# Mutations in a minibinder designed against SarZ

The target is the HTH-type transcriptional regulator SarZ.

Target sequence: MENVQKALEKNQEALRSLVILHRASDTIYKQEIETMKKYNLTMGQFGVLEALYNKGDLRIQELIDKLLSTSGNMTVVIKNMIRDGYITKVPDCHDKRASRIHLTDFGRKTIEAILPEHYDNIGHIFGVLSLEEQETLNAILKKFKR

Starting binder sequence: GLEELRKLLEEIRKQVQQVNSEYKEDALQLIEKIEQAAKQLEEVQAKLAKAPPGSEEAKEARKEIEFLKAMIPHLMKALQEKLAEIEAEQAANQ

Folding the sequences together gives this model.
Amino acid sequence: MENVQKALEKNQEALRSLVILHRASDTIYKQEIETMKKYNLTMGQFGVLEALYNKGDLRIQELIDKLLSTSGNMTVVIKNMIRDGYITKVPDCHDKRASRIHLTDFGRKTIEAILPEHYDNIGHIFGVLSLEEQETLNAILKKFKR
Amino acid sequence: GLEELRKLLEEIRKQVQQVNSEYKEDALQLIEKIEQAAKQLEEVQAKLAKAPPGSEEAKEARKEIEFLKAMIPHLMKALQEKLAEIEAEQAANQ
């Protein structure tokens, strides 16, 4: 008998819960990104558009902090979105030596088209749960923050 | 339509591949993105043709088609601007 087998048996319910959580998260994510694919966007690009739409113009570091991404990866995403005409650099109104990222008209039209469909899709994904079940799920998951 | 666009993009790609420019990779990636959008448009148009009239499937396909038809001209404009940058760079280096 292996120490591995003893640890597995001792912790079987926790391991089962971890696997279920990971699979549910993957399933939800795969459904979530289908809306982004219709608009020829990655989730990262959607995140940039959504952040700018909700918060207005942001500096690159503010976008990185908001989206919890590495600066190198987000720098490439932002450069490509500028190239593609979704966003642009503008001078910071309080410090003209600094730049902010601004949503172009096309970028704004894109995120405004996506958001209603995205929100409805989230409602559909969670529609397998009653509202009471969703409230319970939220309460259970919040325990991990404590 | 899309066949003519695809032939135009291939001709542009051949020209861009022959230049030495800091903008070369951006232009090539724009071409690829436009080609991907055109392919997606064809696929969704085929899906619409098979969808029952008035179905939710048909409604969703029409929304996707409308977006792609707006996206392609927008990306073509971005490509044209990048090509102008390449042309200006080449002229300045002469």
């Amino acid at each position: 008998m292996e120490n591995v087998q003893k640890a597995l048996e001792k912790n079987q319910e926790a391991l089962r819960s971890l696997v279920i959580l990971h699979r549910a998260s993957d399933t939800i994510y795969k459904q979530e990104i289908e809306t982004m694919k219709k608009y020829n966007l990655t989730m990262g690009q959607f995140g940039v558009l959504e952040a700018l739409y909700n918060k207005g113009d942001l500096r690159i570091q503010e976008l990185i902090d908001k989206l919890l991404s590495t600066s190198g990866n987000m720098t490439v995403v932002i450069k490509n979105m500028i190239r593609d005409g979704y966003i642009t650099k503008v001078p910071d109104c309080h410090d003209k030596r600094a730049s902010r990222i601004h949503l172009t008209d096309f970028g704004r039209k894109t995120i405004e088209a996506i958001l209603p469909e995205h929100y409805d899709n989230i409602g559909h994904i969670f529609g397998v749960l009653s509202l009471e079940e969703q409230e319970t799920l939220n309460a259970i998951l919040k325990k991990f923050k404590r | 339509g899309l066949e003519e666009l695809r032939k135009l993009l291939e001709e542009i790609r051949k020209q861009v591949q022959q230049v030495n420019s800091e903008y070369k990779e951006d232009a090539l990636q724009l071409i690829e993105k436009i080609e991907q959008a055109a392919k997606q448009l064809e696929e969704v148009q085929a899906k619409l043709a098979k969808a029952p009239p008035g179905s939710e499937e048909a409604k969703e396909a029409r929304k996707e088609i409308e977006f792609l038809k707006a996206m392609i001209p927008h990306l073509m404009k971005a490509l044209q601007e990048k090509l102008a940058e390449i042309e200006a760079e080449q002229a300045a280096n002469q």

All structures and outcomes described here are computational predictions, and none has been tested experimentally.

## Variant 1: Glu64→Arg

Glu64→Arg, in binder helix 3, leaves predicted binding essentially unchanged. Both side chains rest against target Lys38, and arginine adds a hydrogen bond to its backbone. Meanwhile, hydrogen bonds are lost from binder Gln29 to target Arg83 and from binder Gln40 to the target backbone at Lys37 and Lys38, which may offset the gain. The starting design remains the current lead.

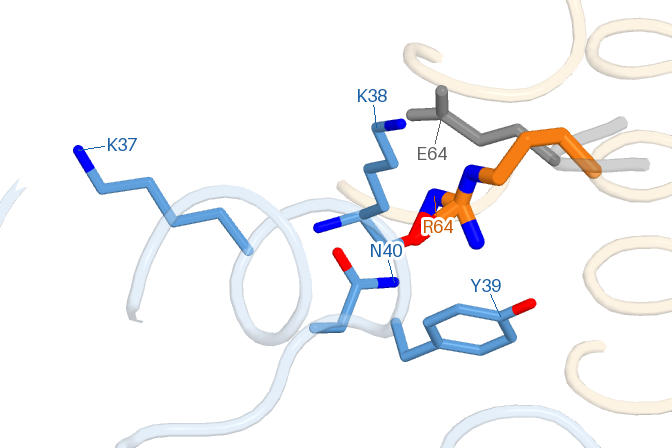
Glu64→Arg, with the old side chain in gray, the new one in orange and target Lys37, Lys38, Tyr39 and Asn40 in blue. Only one of the repeated predictions is pictured each time, with dashes for its possible hydrogen bonds; the text follows the consensus of the predictions, so the two can differ.

## Variant 2: Lys33→Arg

With Lys33→Arg in binder helix 2, predicted affinity stays about the same. Arginine preserves the salt bridge to target Asp84, and its broader guanidinium group adds hydrogen bonds to target Asn40 and Tyr86. It also lies near the positive charge of target Arg83, so repulsion may cancel the benefit. The mutation is not adopted here.

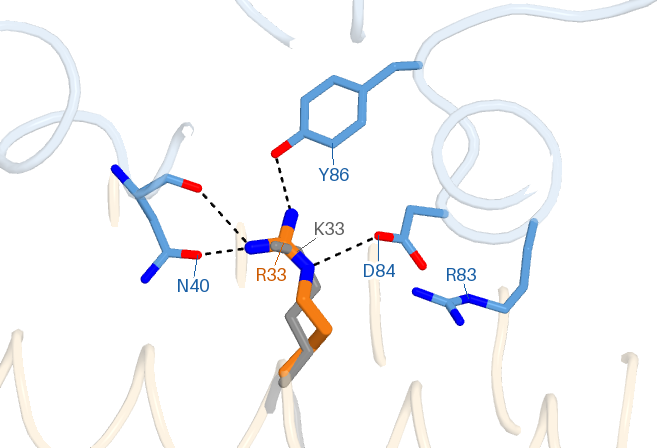
Lys33→Arg beside target Asn40, Arg83, Asp84 and Tyr86.

## Variant 3: Leu30→Val

Leu30→Val, in binder helix 2, reduces predicted binding. Leucine lies against target Arg83 and Asp84, whereas the valine variant cannot be placed reliably on the target. The shorter, β-branched side chain probably falls short of this surface, and is also less suited to a helix. The binder keeps Leu30.

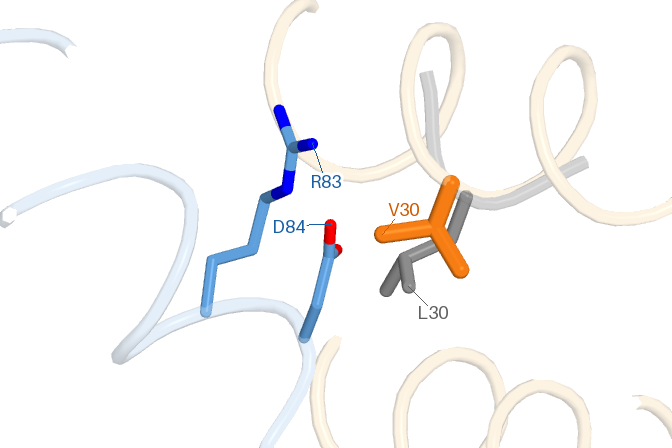
Leu30→Val with target Arg83 and Asp84.

## Variant 4: Phe67→Ser

After Phe67→Ser in binder helix 3, predicted binding is much weaker. The phenyl ring nestles among target Tyr39, Phe106 and Thr110, and with serine no dependable complex emerges. A small polar side chain presumably leaves this largely hydrophobic patch uncovered. The variant is discarded.

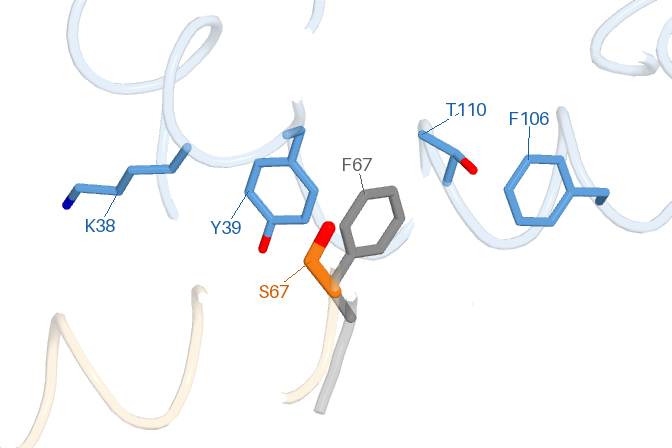
Phe67→Ser facing target Lys38, Tyr39, Phe106 and Thr110.

## Variant 5: Lys33→Arg, Ala37→Ile and Gln40→Arg

Combining Lys33→Arg, Ala37→Ile and Gln40→Arg in binder helix 2 sharply decreases predicted affinity. In the current lead, binder Lys33 pairs with target Asp84, binder Ala37 grazes target Asn40, and binder Gln40 hydrogen-bonds to the target backbone at Lys37 and Lys38. The variant's binding mode is uncertain. Since Lys33→Arg alone is tolerated, suspicion falls on the bulkier isoleucine or the loss of glutamine, but neither is isolated. The combination is dropped.

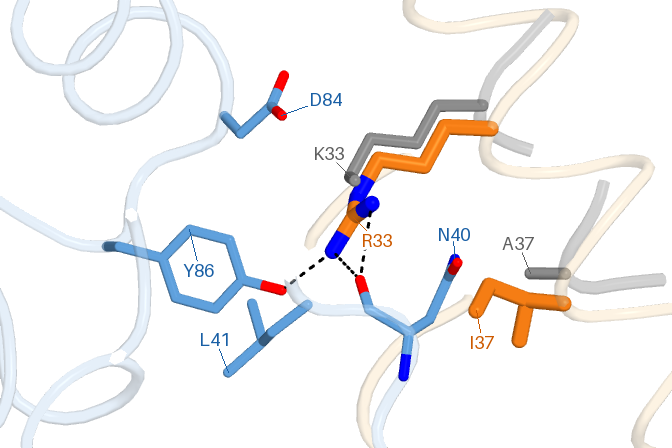
Lys33→Arg and Ala37→Ile near target Asn40, Leu41, Asp84 and Tyr86.

## Variant 6: His74→Trp

His74→Trp, in binder helix 3, greatly reduces predicted binding. Histidine hydrogen-bonds to the backbone of target Asp84 while fitting against target Gly85 and Phe106. The tryptophan variant has no well-defined placement, suggesting that the larger indole cannot reproduce this arrangement. The current lead retains histidine.

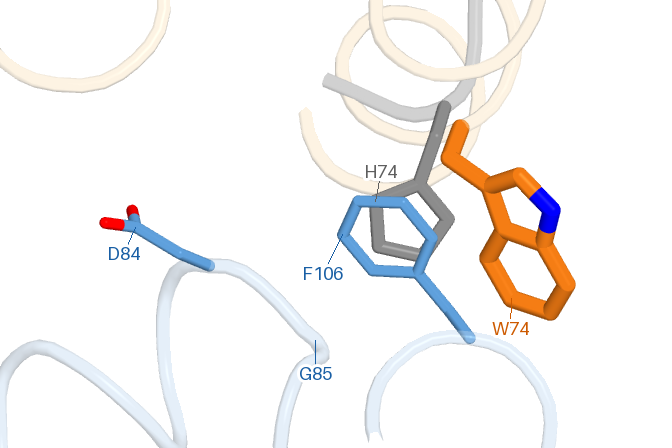
His74→Trp with target Asp84, Gly85 and Phe106.

## Variant 7: Ala78→Lys

Ala78→Lys, in binder helix 3, improves predicted binding. Alanine only brushes target Arg83, whereas lysine settles against target Gly85. No salt bridge appears, so the gain plausibly comes from the long side chain covering more of the target loop. This variant becomes the current lead.

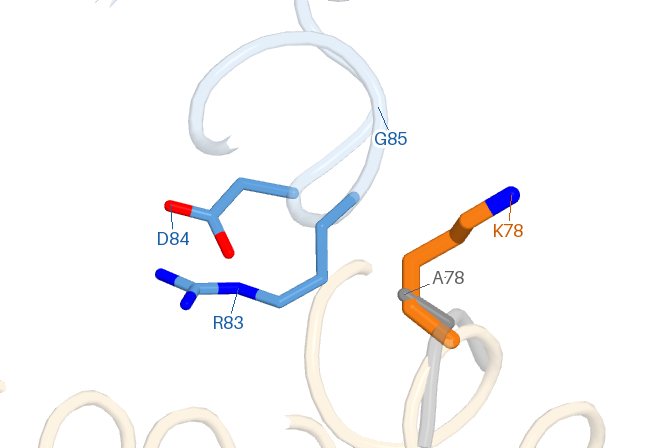
Ala78→Lys beside target Arg83, Asp84 and Gly85.

## Variant 8: His74→Ile

With His74→Ile in binder helix 3, predicted affinity decreases steeply. Isoleucine still touches target Phe106, but gives up the contact with target Gly85, and its side chain cannot hydrogen-bond to the backbone of target Asp84. Elsewhere, binder Lys33 loses a hydrogen bond to target Asn40, binder Glu60 its salt bridge to target Lys38, and binder Lys78 its contact with target Gly85. Hydrophobic contact alone seems insufficient here, and histidine stays.

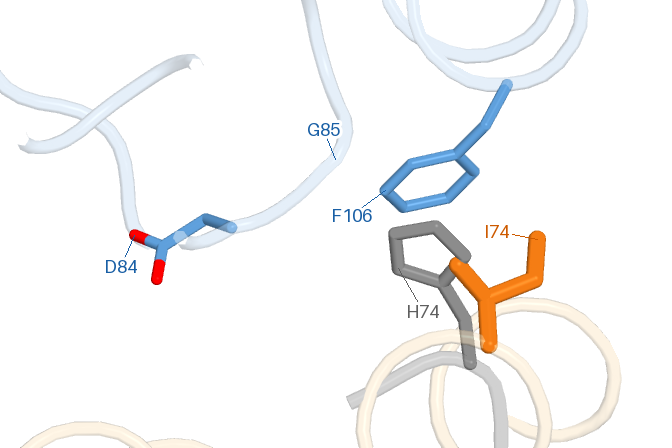
His74→Ile next to target Asp84, Gly85 and Phe106.

## Variant 9: His74→Tyr

His74→Tyr at the same binder position makes predicted binding far weaker. No reliable complex is obtained to compare with histidine's fit against target Asp84, Gly85 and Phe106. Tyrosine is aromatic and can donate a hydrogen bond, but its hydroxyl extends farther and probably misses the backbone position that histidine reaches. The mutation is set aside.

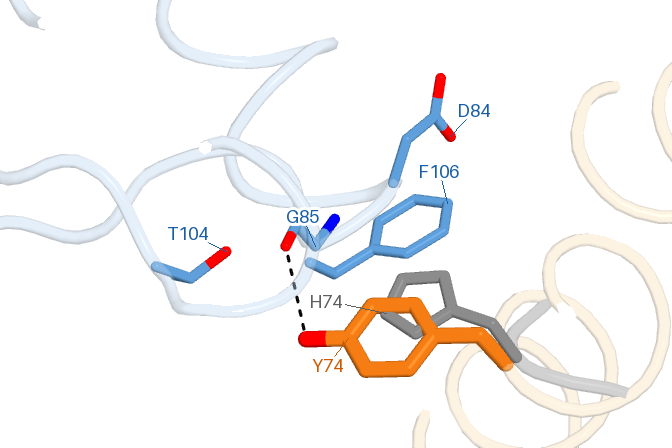
His74→Tyr with target Asp84, Gly85, Thr104 and Phe106.

## Variant 10: Leu30→Asn

Leu30→Asn, in binder helix 2, strongly reduces predicted binding. Where leucine leans on target Arg83 and Asp84, asparagine leaves the binder's placement unresolved. Together with the valine result, this suggests that the site rewards a nonpolar side chain long enough to meet the aliphatic parts of these charged residues. Leucine is retained.

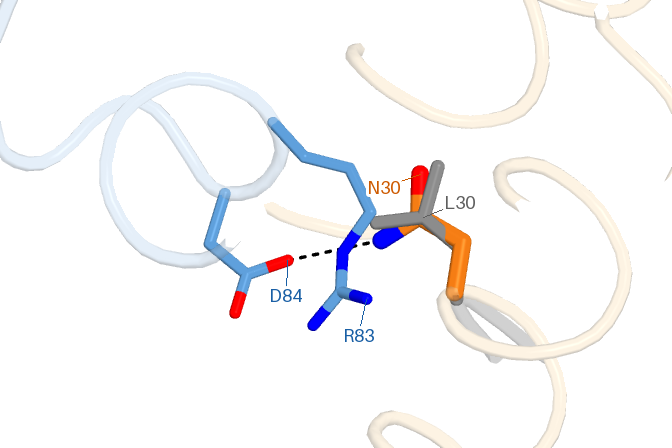
Leu30→Asn opposite target Arg83 and Asp84.

## Variant 11: Glu64→Trp, His74→Arg and Leu75→Asn

When Glu64→Trp, His74→Arg and Leu75→Asn enter binder helix 3 together, predicted affinity decreases greatly. The original residues contact target Lys38, the target Asp84–Gly85–Phe106 site and target Asp84, respectively, while the variant is too uncertain for contacts to be assigned. Losing histidine could suffice, given its single replacements, but the other mutations may contribute. None is carried forward.

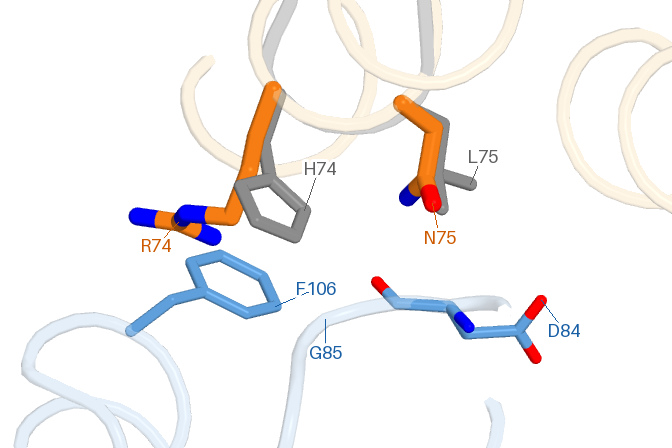
His74→Arg and Leu75→Asn near target Asp84, Gly85 and Phe106, with the variant superimposed on the earlier design's pose.

## Variant 12: Glu64→Gly

Glu64→Gly, in binder helix 3, leaves predicted binding about unchanged. Glutamate's contact with target Lys38 disappears, and glycine makes no lasting contact in its place. As arginine is also tolerated, this side chain appears to contribute little. The current lead keeps glutamate.

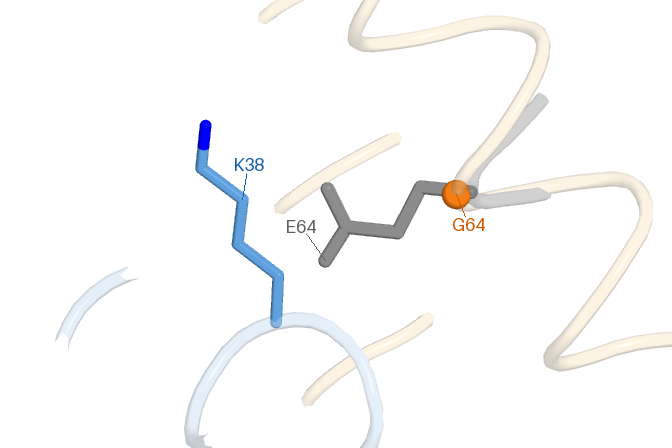
Glu64→Gly beside target Lys38.

## Variant 13: His74→Glu

With His74→Glu in binder helix 3, predicted binding is much reduced. Glutamate touches target Phe106 but loses target Gly85 and the hydrogen bond to the backbone of target Asp84. The bond from binder Lys33 to target Asn40 also goes. A carboxylate cannot donate to a backbone carbonyl, and the replacements so far suggest that both a donor and histidine's shape matter. The variant is rejected.

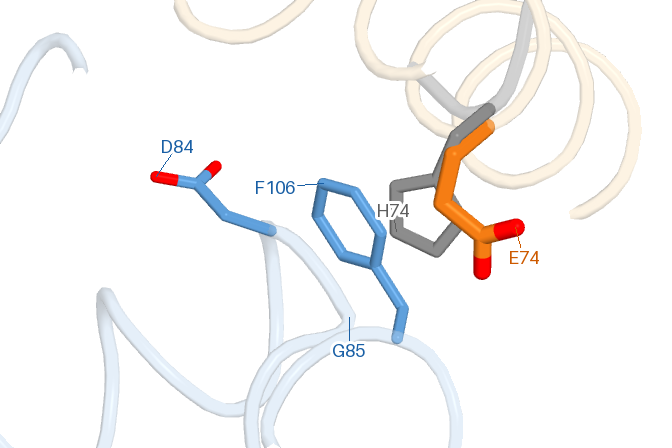
His74→Glu facing target Asp84, Gly85 and Phe106.

## Variant 14: Phe67→Tyr

With Phe67→Tyr in binder helix 3, predicted affinity increases. The ring keeps its place among target Tyr39, Phe106 and Thr110, and the added hydroxyl hydrogen-bonds to target Tyr86. Gaining a polar interaction while preserving the aromatic packing apparently outweighs the loss of the hydrogen bond from binder Lys33 to target Asn40. Tyr67 joins Lys78 in the current lead.

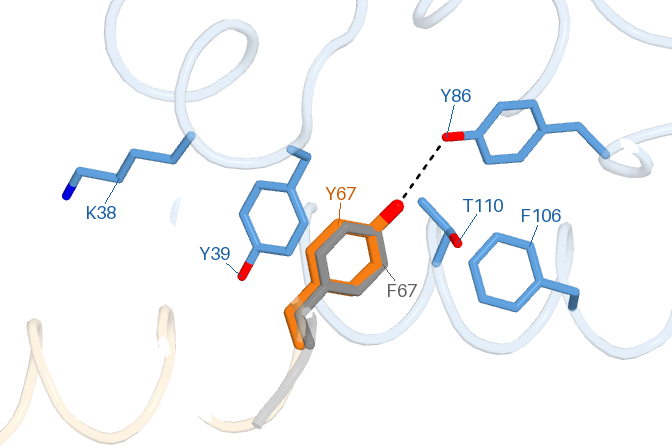
Phe67→Tyr among target Lys38, Tyr39, Tyr86, Phe106 and Thr110.

## Variant 15: Gln36→Asn

Gln36→Asn, in binder helix 2, gives much weaker predicted binding. Neither amide contacts the target persistently. Elsewhere, binder Tyr67 gains a hydrogen bond to the backbone of target Tyr39, and binder Lys78 loses touch with target Gly85. Asparagine's lower helix propensity may play a part, but the contacts do not readily explain so large an effect. Glutamine stays.

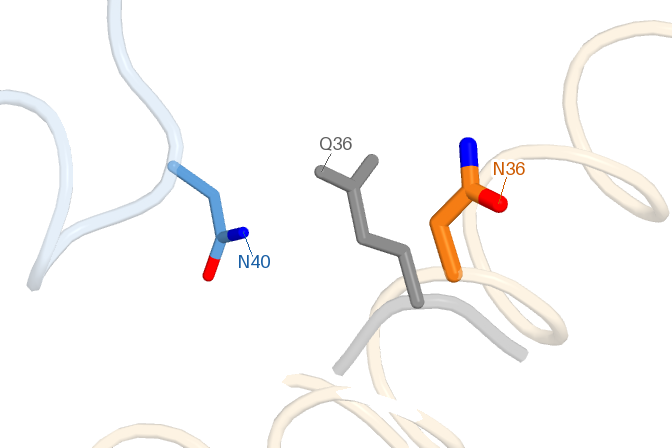
Gln36→Asn with target Asn40.

## Variant 16: Lys33→Arg, Glu60→Ser and Met71→Leu

Combining Lys33→Arg in binder helix 2 with Glu60→Ser and Met71→Leu in helix 3 makes predicted binding stronger. Binder Arg33 keeps the salt bridge to target Asp84 and adds a hydrogen bond to target Asn40, although it approaches the like charge of target Arg83. Binder Ser60 hydrogen-bonds to target Lys38, which glutamate only skims in the preceding lead. Binder Leu71, like methionine, lies against target Asn40 and Phe106, and binder Gln40 gains a hydrogen bond to the backbone of target Lys37.

The richer hydrogen bonding may explain the gain, but no single mutation can be credited, and Lys33→Arg alone is neutral in the starting design. All three pass into the current lead.

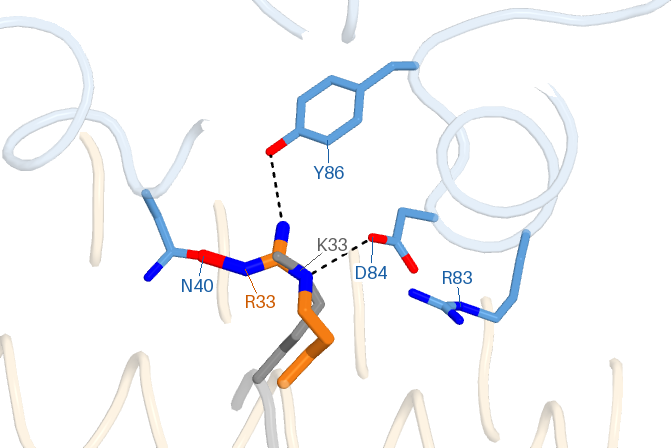
Lys33→Arg among target Asn40, Arg83, Asp84 and Tyr86.

## Variant 17: Asp26→Asn, Tyr67→Phe and Leu71→Ile

Asp26→Asn in binder helix 2, together with Tyr67→Phe and Leu71→Ile in helix 3, greatly decreases predicted affinity. Binder Asn26 scarcely reaches target Arg83, against which aspartate rests. Binder Phe67 lacks the hydrogen bond to target Tyr86 and the contact with target Phe106, while binder Ile71 keeps target Phe106 but loses target Asn40. A new hydrogen bond from binder Gln29 to target Arg83 does not compensate. Removing the tyrosine hydroxyl probably contributes, though the effects cannot be separated. The current lead stands.

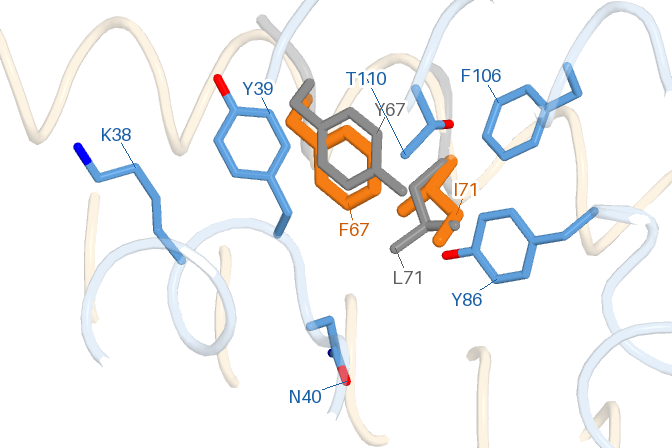
Tyr67→Phe and Leu71→Ile with target Lys38, Tyr39, Asn40, Tyr86, Phe106 and Thr110.

## Variant 18: Gln15→Lys, Glu32→Ser and Ala70→Glu

With Gln15→Lys, Glu32→Ser and Ala70→Glu, in binder helices 1, 2 and 3 respectively, predicted binding is effectively unchanged. Binder positions 15 and 32 make no sustained target contact before or after. Binder Glu70 trades alanine's marginal contact with target Phe106 for a salt bridge to target Lys109, perhaps gaining little once the cost of desolvating the charges is paid. These mutations are not kept.

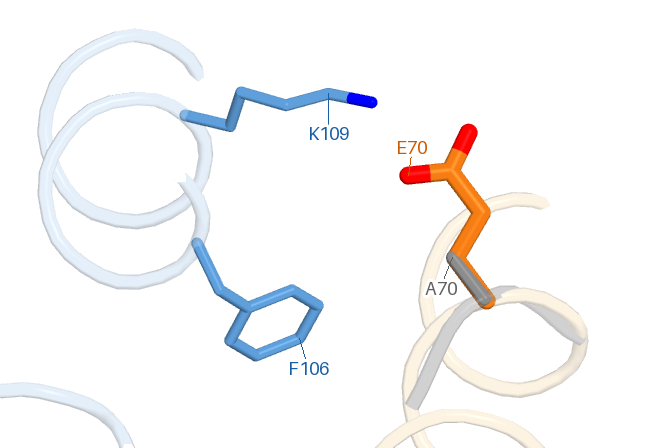
Ala70→Glu near target Phe106 and Lys109.

## Variant 19: Lys50→Ala

Lys50→Ala, in binder helix 2, has no appreciable effect on predicted affinity. Neither residue engages the target steadily, consistent with a position outside the interface. The current lead keeps lysine.

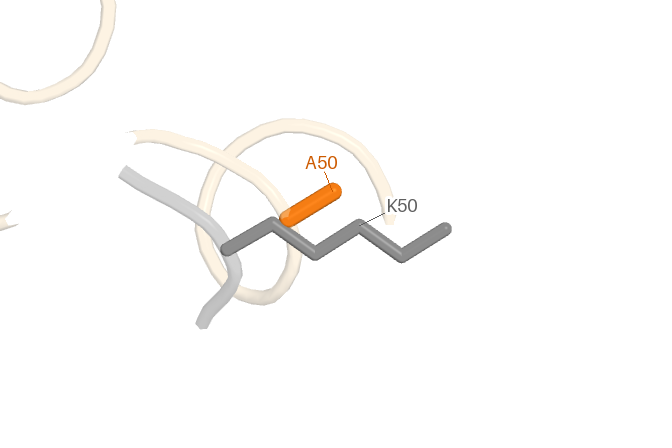
Lys50→Ala, with no target residue close enough to be drawn.

## The final design and what the predictions favor

The best design overall is variant 16, which carries Lys33→Arg, Glu60→Ser, Phe67→Tyr, Met71→Leu and Ala78→Lys. Its predicted binding is far stronger than that of the starting design, and its interface is modelled with confidence.

Final binder sequence: GLEELRKLLEEIRKQVQQVNSEYKEDALQLIERIEQAAKQLEEVQAKLAKAPPGSEEAKSARKEIEYLKALIPHLMKKLQEKLAEIEAEQAANQ

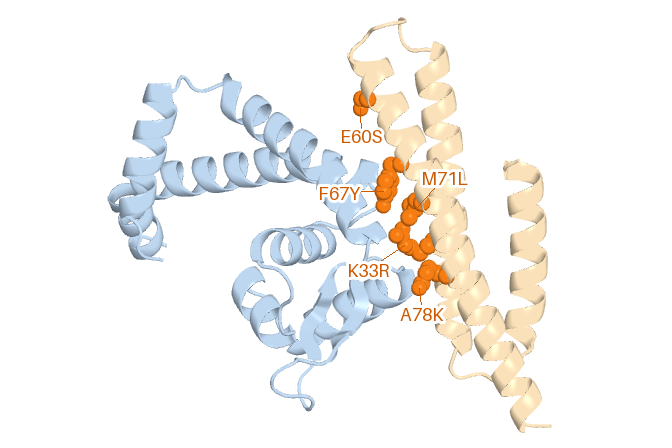
The final complex, with the target in pale blue, the binder in pale orange and side chains that differ from the start as orange spheres.

The predictions favor an interface centered on binder helix 3. Position 67 calls for an aromatic ring against target Tyr39, Phe106 and Thr110, preferably tyrosine, which also bonds to target Tyr86. At binder position 74, histidine far outperforms every replacement tried, apparently because it both fits against target Gly85 and Phe106 and bonds to the backbone of target Asp84. Binder Lys78 extends this surface over target Gly85, and binder Leu71 and Leu75 supply nonpolar contacts, although neither leucine is tested alone.

On binder helix 2, the predictions favor leucine at position 30, against target Arg83. Polar partners complete the best design: binder Arg33 for target Asp84 and Asn40, binder Gln40 for the target backbone at Lys37 and Lys38, and, from helix 3, binder Ser60 for target Lys38. Support for these comes from combined mutations.

The binder changes to avoid are replacing His74, placing a small polar residue at position 67, substituting a shorter or polar residue for Leu30, and introducing asparagine at position 36, despite its lack of steady contact. The single changes at positions 50 and 64, and the combination that adds a salt bridge at position 70, offer no predicted gain.